A phenylalanine on one of the target's helices sits in the middle of this site, among leucines, an isoleucine and a proline, with aspartates and lysines around the edges. The target is a bacterial 2,4-dihydroxyhept-2-ene-1,7-dioic acid aldolase, and the binder is a 64-residue minibinder with two helices.

Target sequence: MKNSNNRYYGLFVKLLTTPAMYLMAKDAGLDFVFYDNEHSVFSKSKLHDLMLFGNNIGLPSFVRVAELNKREIAQMLDSGATGIMVPMIETKEQAEKLVEYSKYLPIGTRGYSSGAHTNYGPSGNHQKNMDEKNKTVVTIAQIESRLGVENAEEILSVKGIDACIVGPVDLSISLGNVGNIMHPNELKAIDHVVEVCKKLNIPFGIIGTNEILNHYREDINYLISANDASVIKDGFKQAVNTYSEIANK

Starting binder: SAEQEAFFAETQRRLDKFARRALAAIDSDDSLSPEERAEKRKAARELIRRFQREFDLYKDAMQQ

Predicted complex (target, then binder):
């Protein structure tokens, strides 16, 4: 999930609380699911059950946490998250804390645990388990302000920052073009972030509409715009369209 | 379809691997009392059954 030469197809999960969602997503060819815990009401125990199932069928989960908090980050990673995204990263110091909280020694200071929620990794070599987790966990800085864009190189150069995702709506607010994510000034700011990501060989993504994803189609590694609720509703509509065609023959 | 059957076979292999690893880890943990081991095995078996049930329901739903 950290290769800047690859594209990964994702789905936001906002509604479904059944583990079968992971089966549908993987069977359809999605590469990851994404939980926004900043604005979600999913309980930690529910997320643990879901992410453990996903990991066991081979579909990883990303989580956006509500804030840069050591306990919240550790709890989501221990619950089975493969990727951790912290919103509104603006400084090198914030990026350093994000790495500290997300990675085991020697990269960070994340507390070690193993068991069912970590997929029962190889027993008897805790250092090897920690080293493997440091390689697989995706630490994601979300850049979504003028200051974050200005500091992008020093933020993303922090060793252990694995990826960058832009939040274009909050960026538009910060730049004074509220909601106009296609404003020339916004695209100029995002272009700078893209250039930094390419220089550092780290994967890039944008949480936005299909329009902005299409604009950056040559640069995006994390392709994600759809959510489970809207996809399901569209599927129902497609079934109605098919029935209407049959009924009108 | 052959693609769907390959997905089912691979997913079943992953679930079987999880079940074996979970129970083996509990059985090889000498730090557990007999009571602790029995409780952890019970919890693991419940989880294994739940995951298998989810997959069986999915397979049934996809086969027409």
């Amino acid at each position: 999930m950290k290769n800047s030469n690859n594209r990964y197809y994702g789905l936001f999960v906002k509604l479904l609380t059944t583990p079968a969602m992971y089966l549908m997503a993987k069977d359809a060819g999605l590469d990851f699911v994404f939980y926004d815990n900043e604005h979600s009401v999913f309980s930690k125990s529910k997320l643990h059950d879901l992410m453990l199932f996903g990991n066991n069928i081979g579909l990883p989960s990303f989580v956006r946490v509500a804030e840069l908090n050591k306990r919240e980050i550790a709890q989501m990673l221990d619950s089975g998250a493969t990727g951790i995204m912290v919103p509104m990263i603006e400084t090198k110091e914030q990026a350093e804390k994000l790495v500290e909280y997300s990675k085991y020694l020697p990269i960070g200071t994340r507390g070690y645990s193993s068991g069912a929620h970590t997929n029962y990794g190889p027993s008897g070599n805790h250092q090897k388990n920690m080293d493997e987790k440091n390689k697989t966990v995706v630490t994601i800085a979300q850049i979504e302000s003028r200051l974050g864009v200005e500091n992008a190189e020093e933020i993303l150069s922090v060793k252990g920052i694995d990826a960058c995702i832009v939040g274009p709506v909050d960026l538009s607010i910060s730049l004074g073009n509220v909601g106009n994510i296609m404003h020339p000034n916004e695209l100029k700011a995002i272009d700078h972030v893209v250039e930094v990501c390419k220089k550092l060989n780290i994967p890039f993504g944008i949480i936005g509409t299909n329009e902005i994803l299409n604009h950056y189609r040559e640069d995006i590694n994390y392709l994600i715009s759809a959510n489970d609720a809207s996809v399901i509703k569209d599927g129902f509509k497609q079934a109605v369209n098919t029935y209407s065609e049959i009924a009108n023959k | 379809s052959a693609e769907q059957e390959a997905f089912f076979a691979e997913t079943q292999r992953r679930l079987d691997k999880f079940a074996r690893r979970a129970l083996a880890a509990i059985d090889s943990d000498d730090s557990l009392s007999p009571e602790e081991r029995a409780e952890k095995r019970k919890a693991a078996r419940e989880l294994i059954r739940r995951f298998q049930r989810e997959f069986d329901l999915y397979k049934d739903a996809m086969q027409q």

All structures and binding outcomes here were computed, not measured.

The first candidate carried E54S, F55V and M62R, which left the binder's predicted hold on the target about as it was. On helix 2, S54 lost the glutamate's hydrogen bond to target T18 and its contact with F53. V55 kept target L23 and picked up F53, while R62 formed a salt bridge with target D27. Gains and losses may have cancelled, and the starting sequence remained the working design.

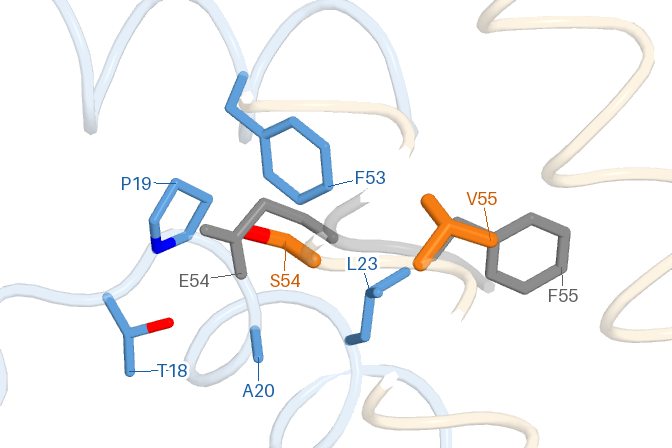
E54S and F55V beside target T18, P19, L23 and F53, with old side chains gray, new ones orange and target residues blue. Each close-up shows one of several predicted models, with close polar atoms joined by dashes; only those that persist from model to model count as bonds in the text.

Given F51L, the next candidate was expected to bind less well than the working design. Binder F51, on helix 2, had rested against target L52 and F53, whereas leucine reached only F53. The smaller side chain probably covered too little of this hydrophobic patch.

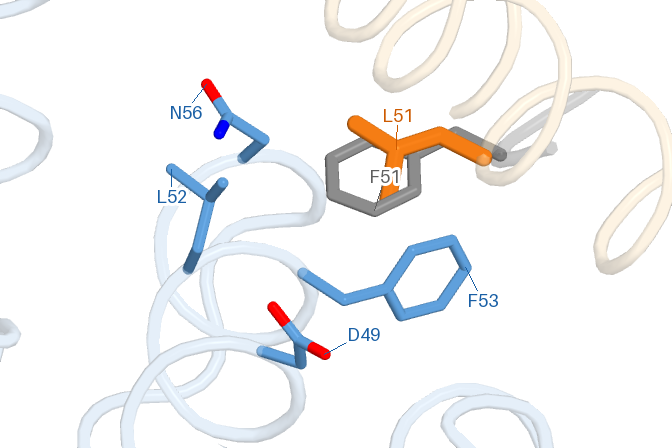
F51L with target D49, L52, F53 and N56.

Next came A22L, R50W and F51Y, and predicted binding improved. Y51 lay against target P19 and F53 and hydrogen-bonded to the backbone of D49 and F53. W50 traded a salt bridge with target D49 for contact with P19, and L22 touched target Y120 as alanine had. Aromatic rings pack well against proline, and tyrosine adds a polar anchor, though no mutation could be credited alone. This became the working design.

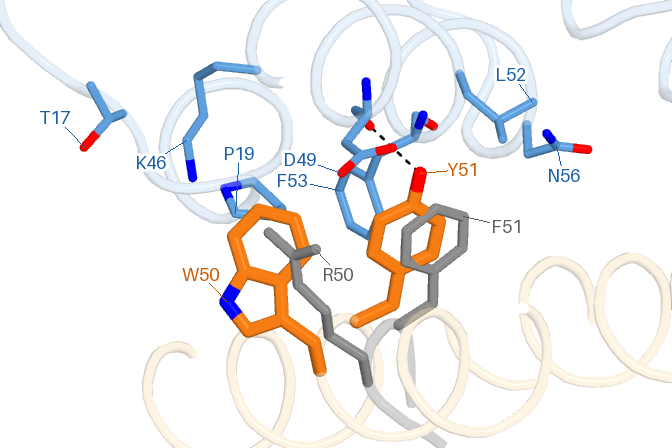
F51Y and R50W near target P19, D49, L52 and F53.

As a result of R14F, F18S, L22D and E54D, computed affinity fell sharply. On helix 1, F14 lost contact with target N56 and a hydrogen bond to the I57 backbone. S18 hydrogen-bonded to target N56 but gave up L52, and D22 let go of target Y120. D54 kept the glutamate's contacts, so the damage more plausibly came from helix 1.

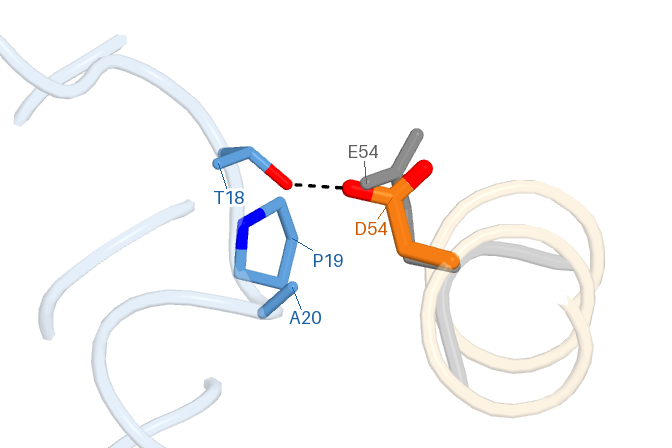
E54D alongside target T18, P19 and A20.

The F7K, Y51M and E54V candidate was one to drop, predicted to bind far worse. Binder F7 had covered target L23, K26 and D27, while lysine offered only a hydrogen bond to the D27 backbone. M51 and V54 made nonpolar contacts but lost the hydrogen bonds to the target backbone and T18, respectively. A new salt bridge from binder E10 to target K26 evidently could not compensate.

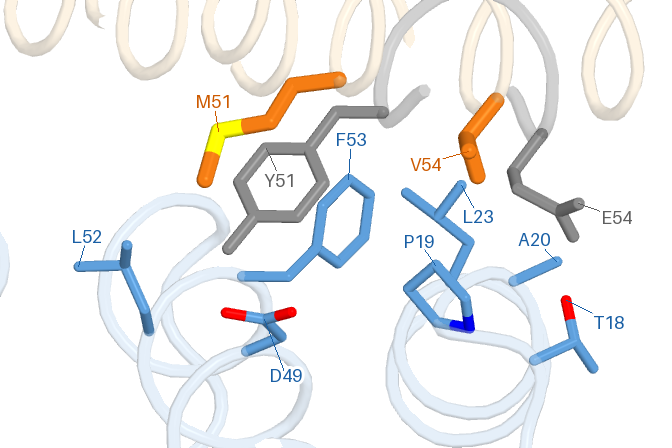
Y51M and E54V among target T18, P19, D49, L52 and F53.

Q4L, E10D, F55V and L57A together tightened the modelled hold on the target. D10 formed a salt bridge with target K26, where E10 had lacked a steady partner. V55 touched target F53 as well as L23, and binder E54 gained packing and a backbone hydrogen bond at target A20, perhaps because the smaller valine let helix 2 settle closer. L4 only grazed target D27, and position 57 stayed off the interface. All four mutations went into the working design.

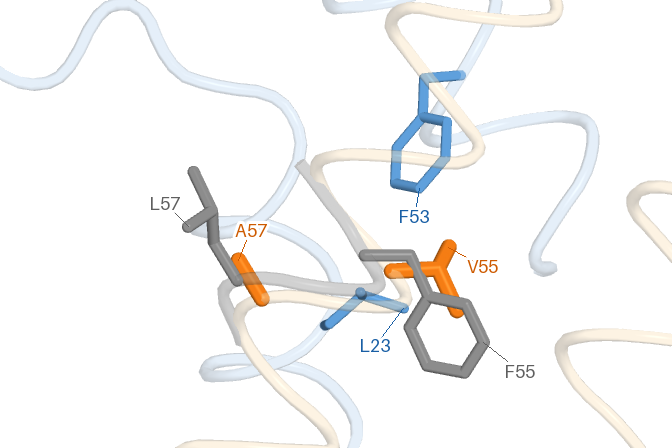
F55V and L57A, shown with target L23 and F53.

With R14V, the candidate was expected to bind about as well as the working design. Valine kept the contacts with target N56 and I57 and removed a positive charge near K26. However, binder D10 lost its salt bridge and E54 its contacts with target A20, possibly offsetting the reduced repulsion. R14 stayed.

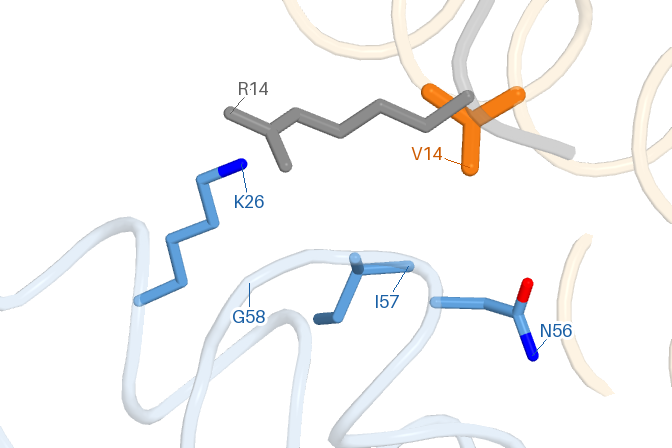
R14V near target K26, N56, I57 and G58.

For W50M, V55I and Y58W, predicted binding worsened greatly. W58 still lay on target L23 and M24 but lost the tyrosine's packing and hydrogen bond with D27. M50 lost target D49, and I55 lost target L23. Hydrophobic character alone apparently did not preserve the fit along helix 2.

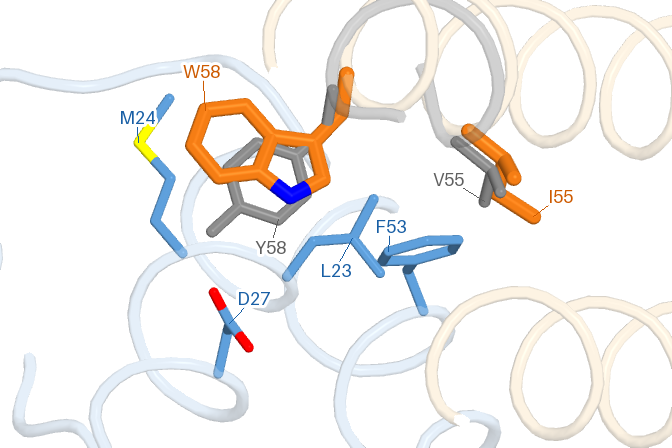
Y58W and V55I beside target L23, M24, D27 and F53.

Following F18M, L22H, A25T and V55I, computed affinity decreased. M18 kept target N56 but no longer reached L52, and the salt bridge from binder D10 to target K26 disappeared. Neither H22 nor T25 made lasting contact, while I55 matched the valine's partners. Losing the ring at position 18 was a plausible cause, though not an isolated one.

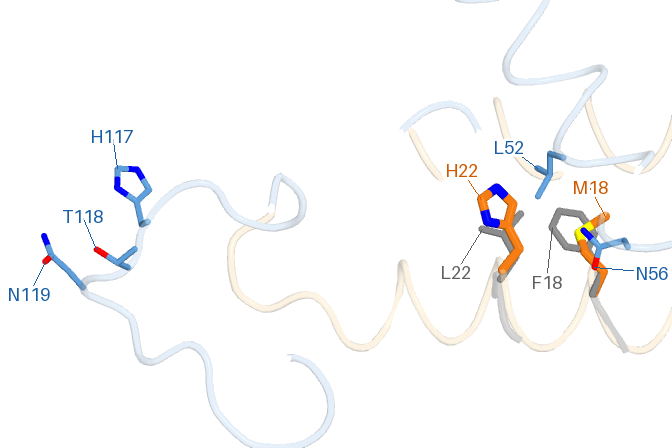
F18M and L22H with target L52, N56, T118 and N119.

The L4R, W50R, Y51F and A57L candidate was set aside, with weaker predicted binding. Lacking the hydroxyl, F51 lost the hydrogen bonds to the target backbone and shifted from target P19 to L52. R50 also gave up target P19 and merely brushed D49, and L57 made no steady contact. These losses seemingly outweighed a new salt bridge from R4 to target D27.

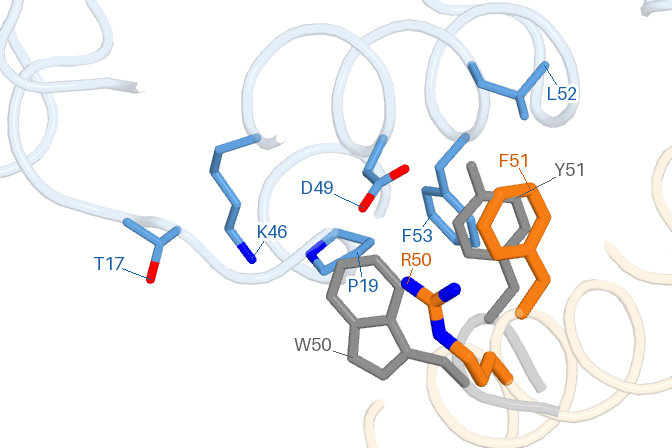
Y51F and W50R around target P19, D49, L52 and F53.

Y51R alone left the predicted hold far looser. The binder could no longer be placed reliably on the target, so there were no new contacts to interpret. Presumably a flexible, charged side chain was a poor substitute for a ring lying against target P19 and F53.

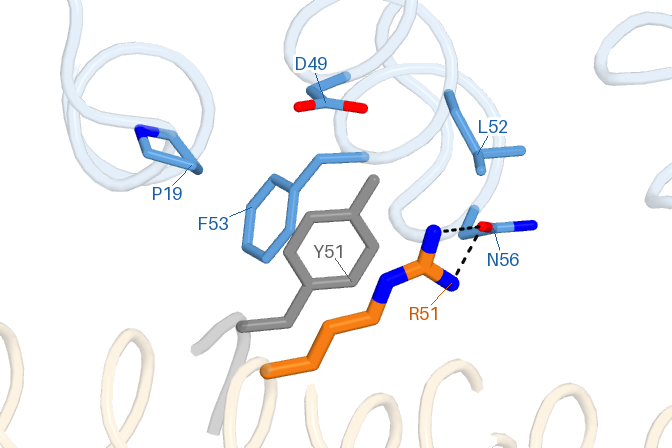
Y51R with target P19, D49, L52 and F53.

Given Y58K, binding was expected to fall far short of the working design's. Lysine still touched target L23 and M24, but lost the packing and hydrogen bond with D27 and formed no salt bridge in their place. Binder E54 also slipped from target A20. Tyrosine's rigid ring probably positioned its polar tip in a way lysine could not.

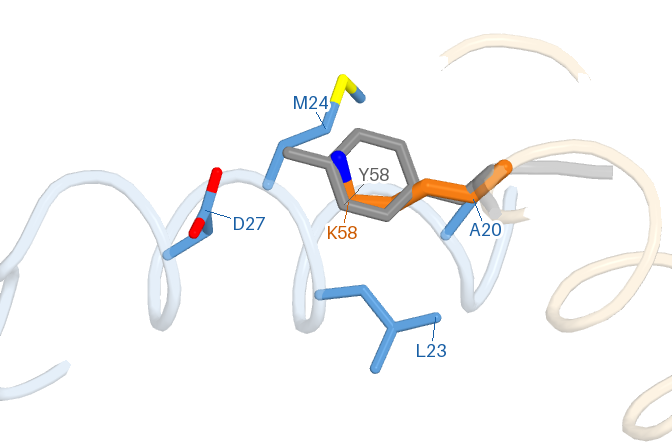
Y58K next to target A20, L23, M24 and D27.

Then came M62R on its own, and modelled binding improved. Methionine, near the end of helix 2, had made no steady contact. Arginine formed a salt bridge with target D27 while binder Y58 kept its hydrogen bond there, and binder T11 gained contact with target L23. The added charge pair likely explained the gain, which the other mutations or the different background may have masked in the first candidate. R62 joined the working design.

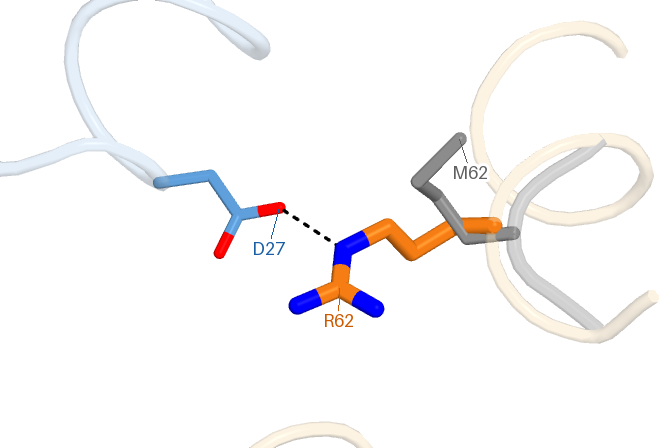
M62R and target D27.

After D30P, K40E, R45K and E54S, predicted affinity held roughly steady. Binder position 30, in the loop, and positions 40 and 45, on helix 2, were outside the interface. S54 stayed against target P19 and A20 but lost the hydrogen bonds to T18 and the A20 backbone, suggesting that these were dispensable here. The mutations were not carried forward.

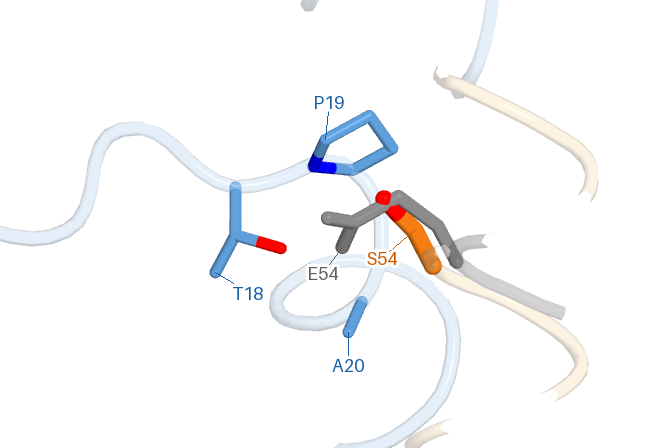
E54S beside target T18, P19 and A20.

The D10E, Y51F, E54S and R62M candidate was a discard, computed to bind worse. The salt bridges to target K26 and D27 vanished, as did the hydrogen bonds from binder positions 51 and 54. F51 spread across target P19, D49, L52 and F53, but broader packing apparently did not replace the polar contacts.

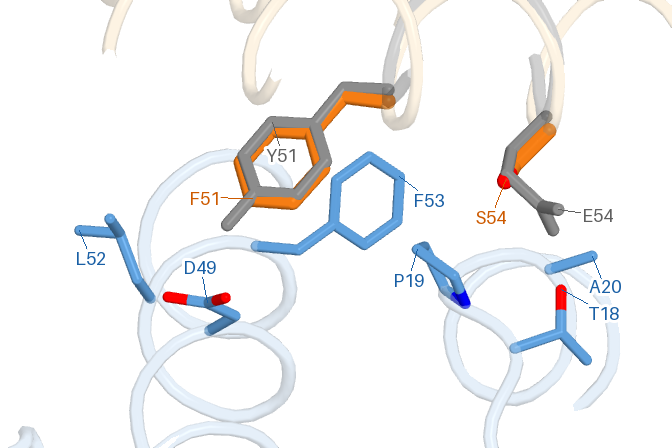
Y51F and E54S among target T18, P19, D49, L52 and F53.

F18K loosened the predicted hold relative to the working design. Lysine kept target N56 and reached N119 but abandoned L52, and binder R14 lost its own contact with target N56. Serine and methionine at position 18 had also lost target L52, which suggested that the phenylalanine mattered for covering that leucine.

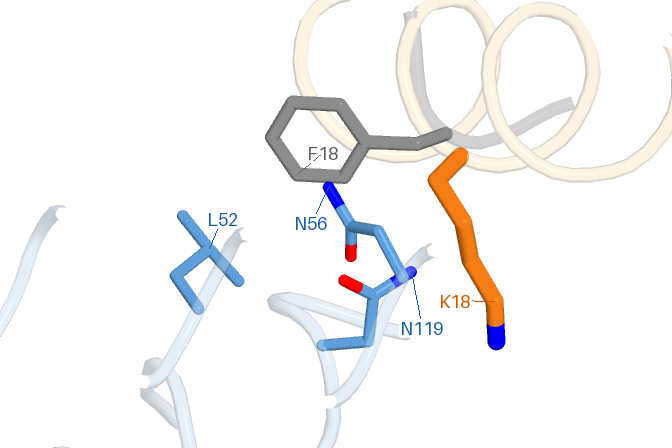
F18K near target L52, N56 and N119.

The best design overall carried Q4L, E10D, A22L, R50W, F51Y, F55V, L57A and M62R. It was predicted to bind far better than the start, with a confidently modelled interface.

Final binder: SAELEAFFADTQRRLDKFARRLLAAIDSDDSLSPEERAEKRKAARELIRWYQREVDAYKDARQQ

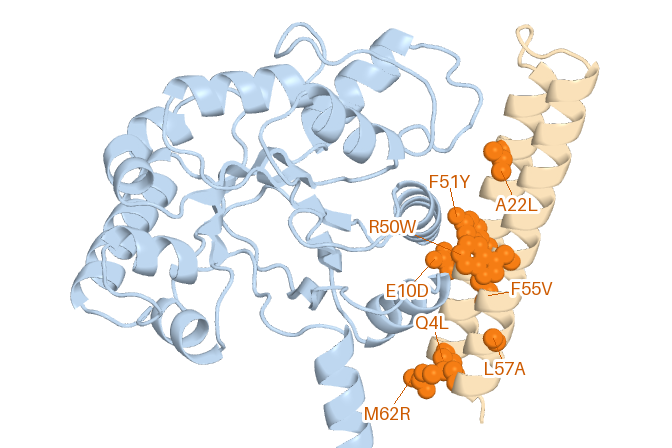
The whole final complex, with the target pale blue, the binder pale orange and side chains that differ from the start as orange spheres.

For this target, the predictions favored aromatic packing secured by well-placed polar groups. They preferred tyrosine at binder position 51, lying against target P19 and F53 and bonding to the backbone, and another at 58, covering target L23 and M24 and bonding to D27. Single mutations also supported phenylalanine at 18, over target L52, and arginine at 62, paired with target D27. Binder F7, D10, W50 and V55 suited the site too, but were only tested alongside other changes, while positions 14 and 54 tolerated valine and serine, respectively. The things to avoid, by these predictions, were shrinking the ring at 51 to an aliphatic chain, probably removing its hydroxyl, and putting a flexible positive charge at 18, 51 or 58, even with a target aspartate close by.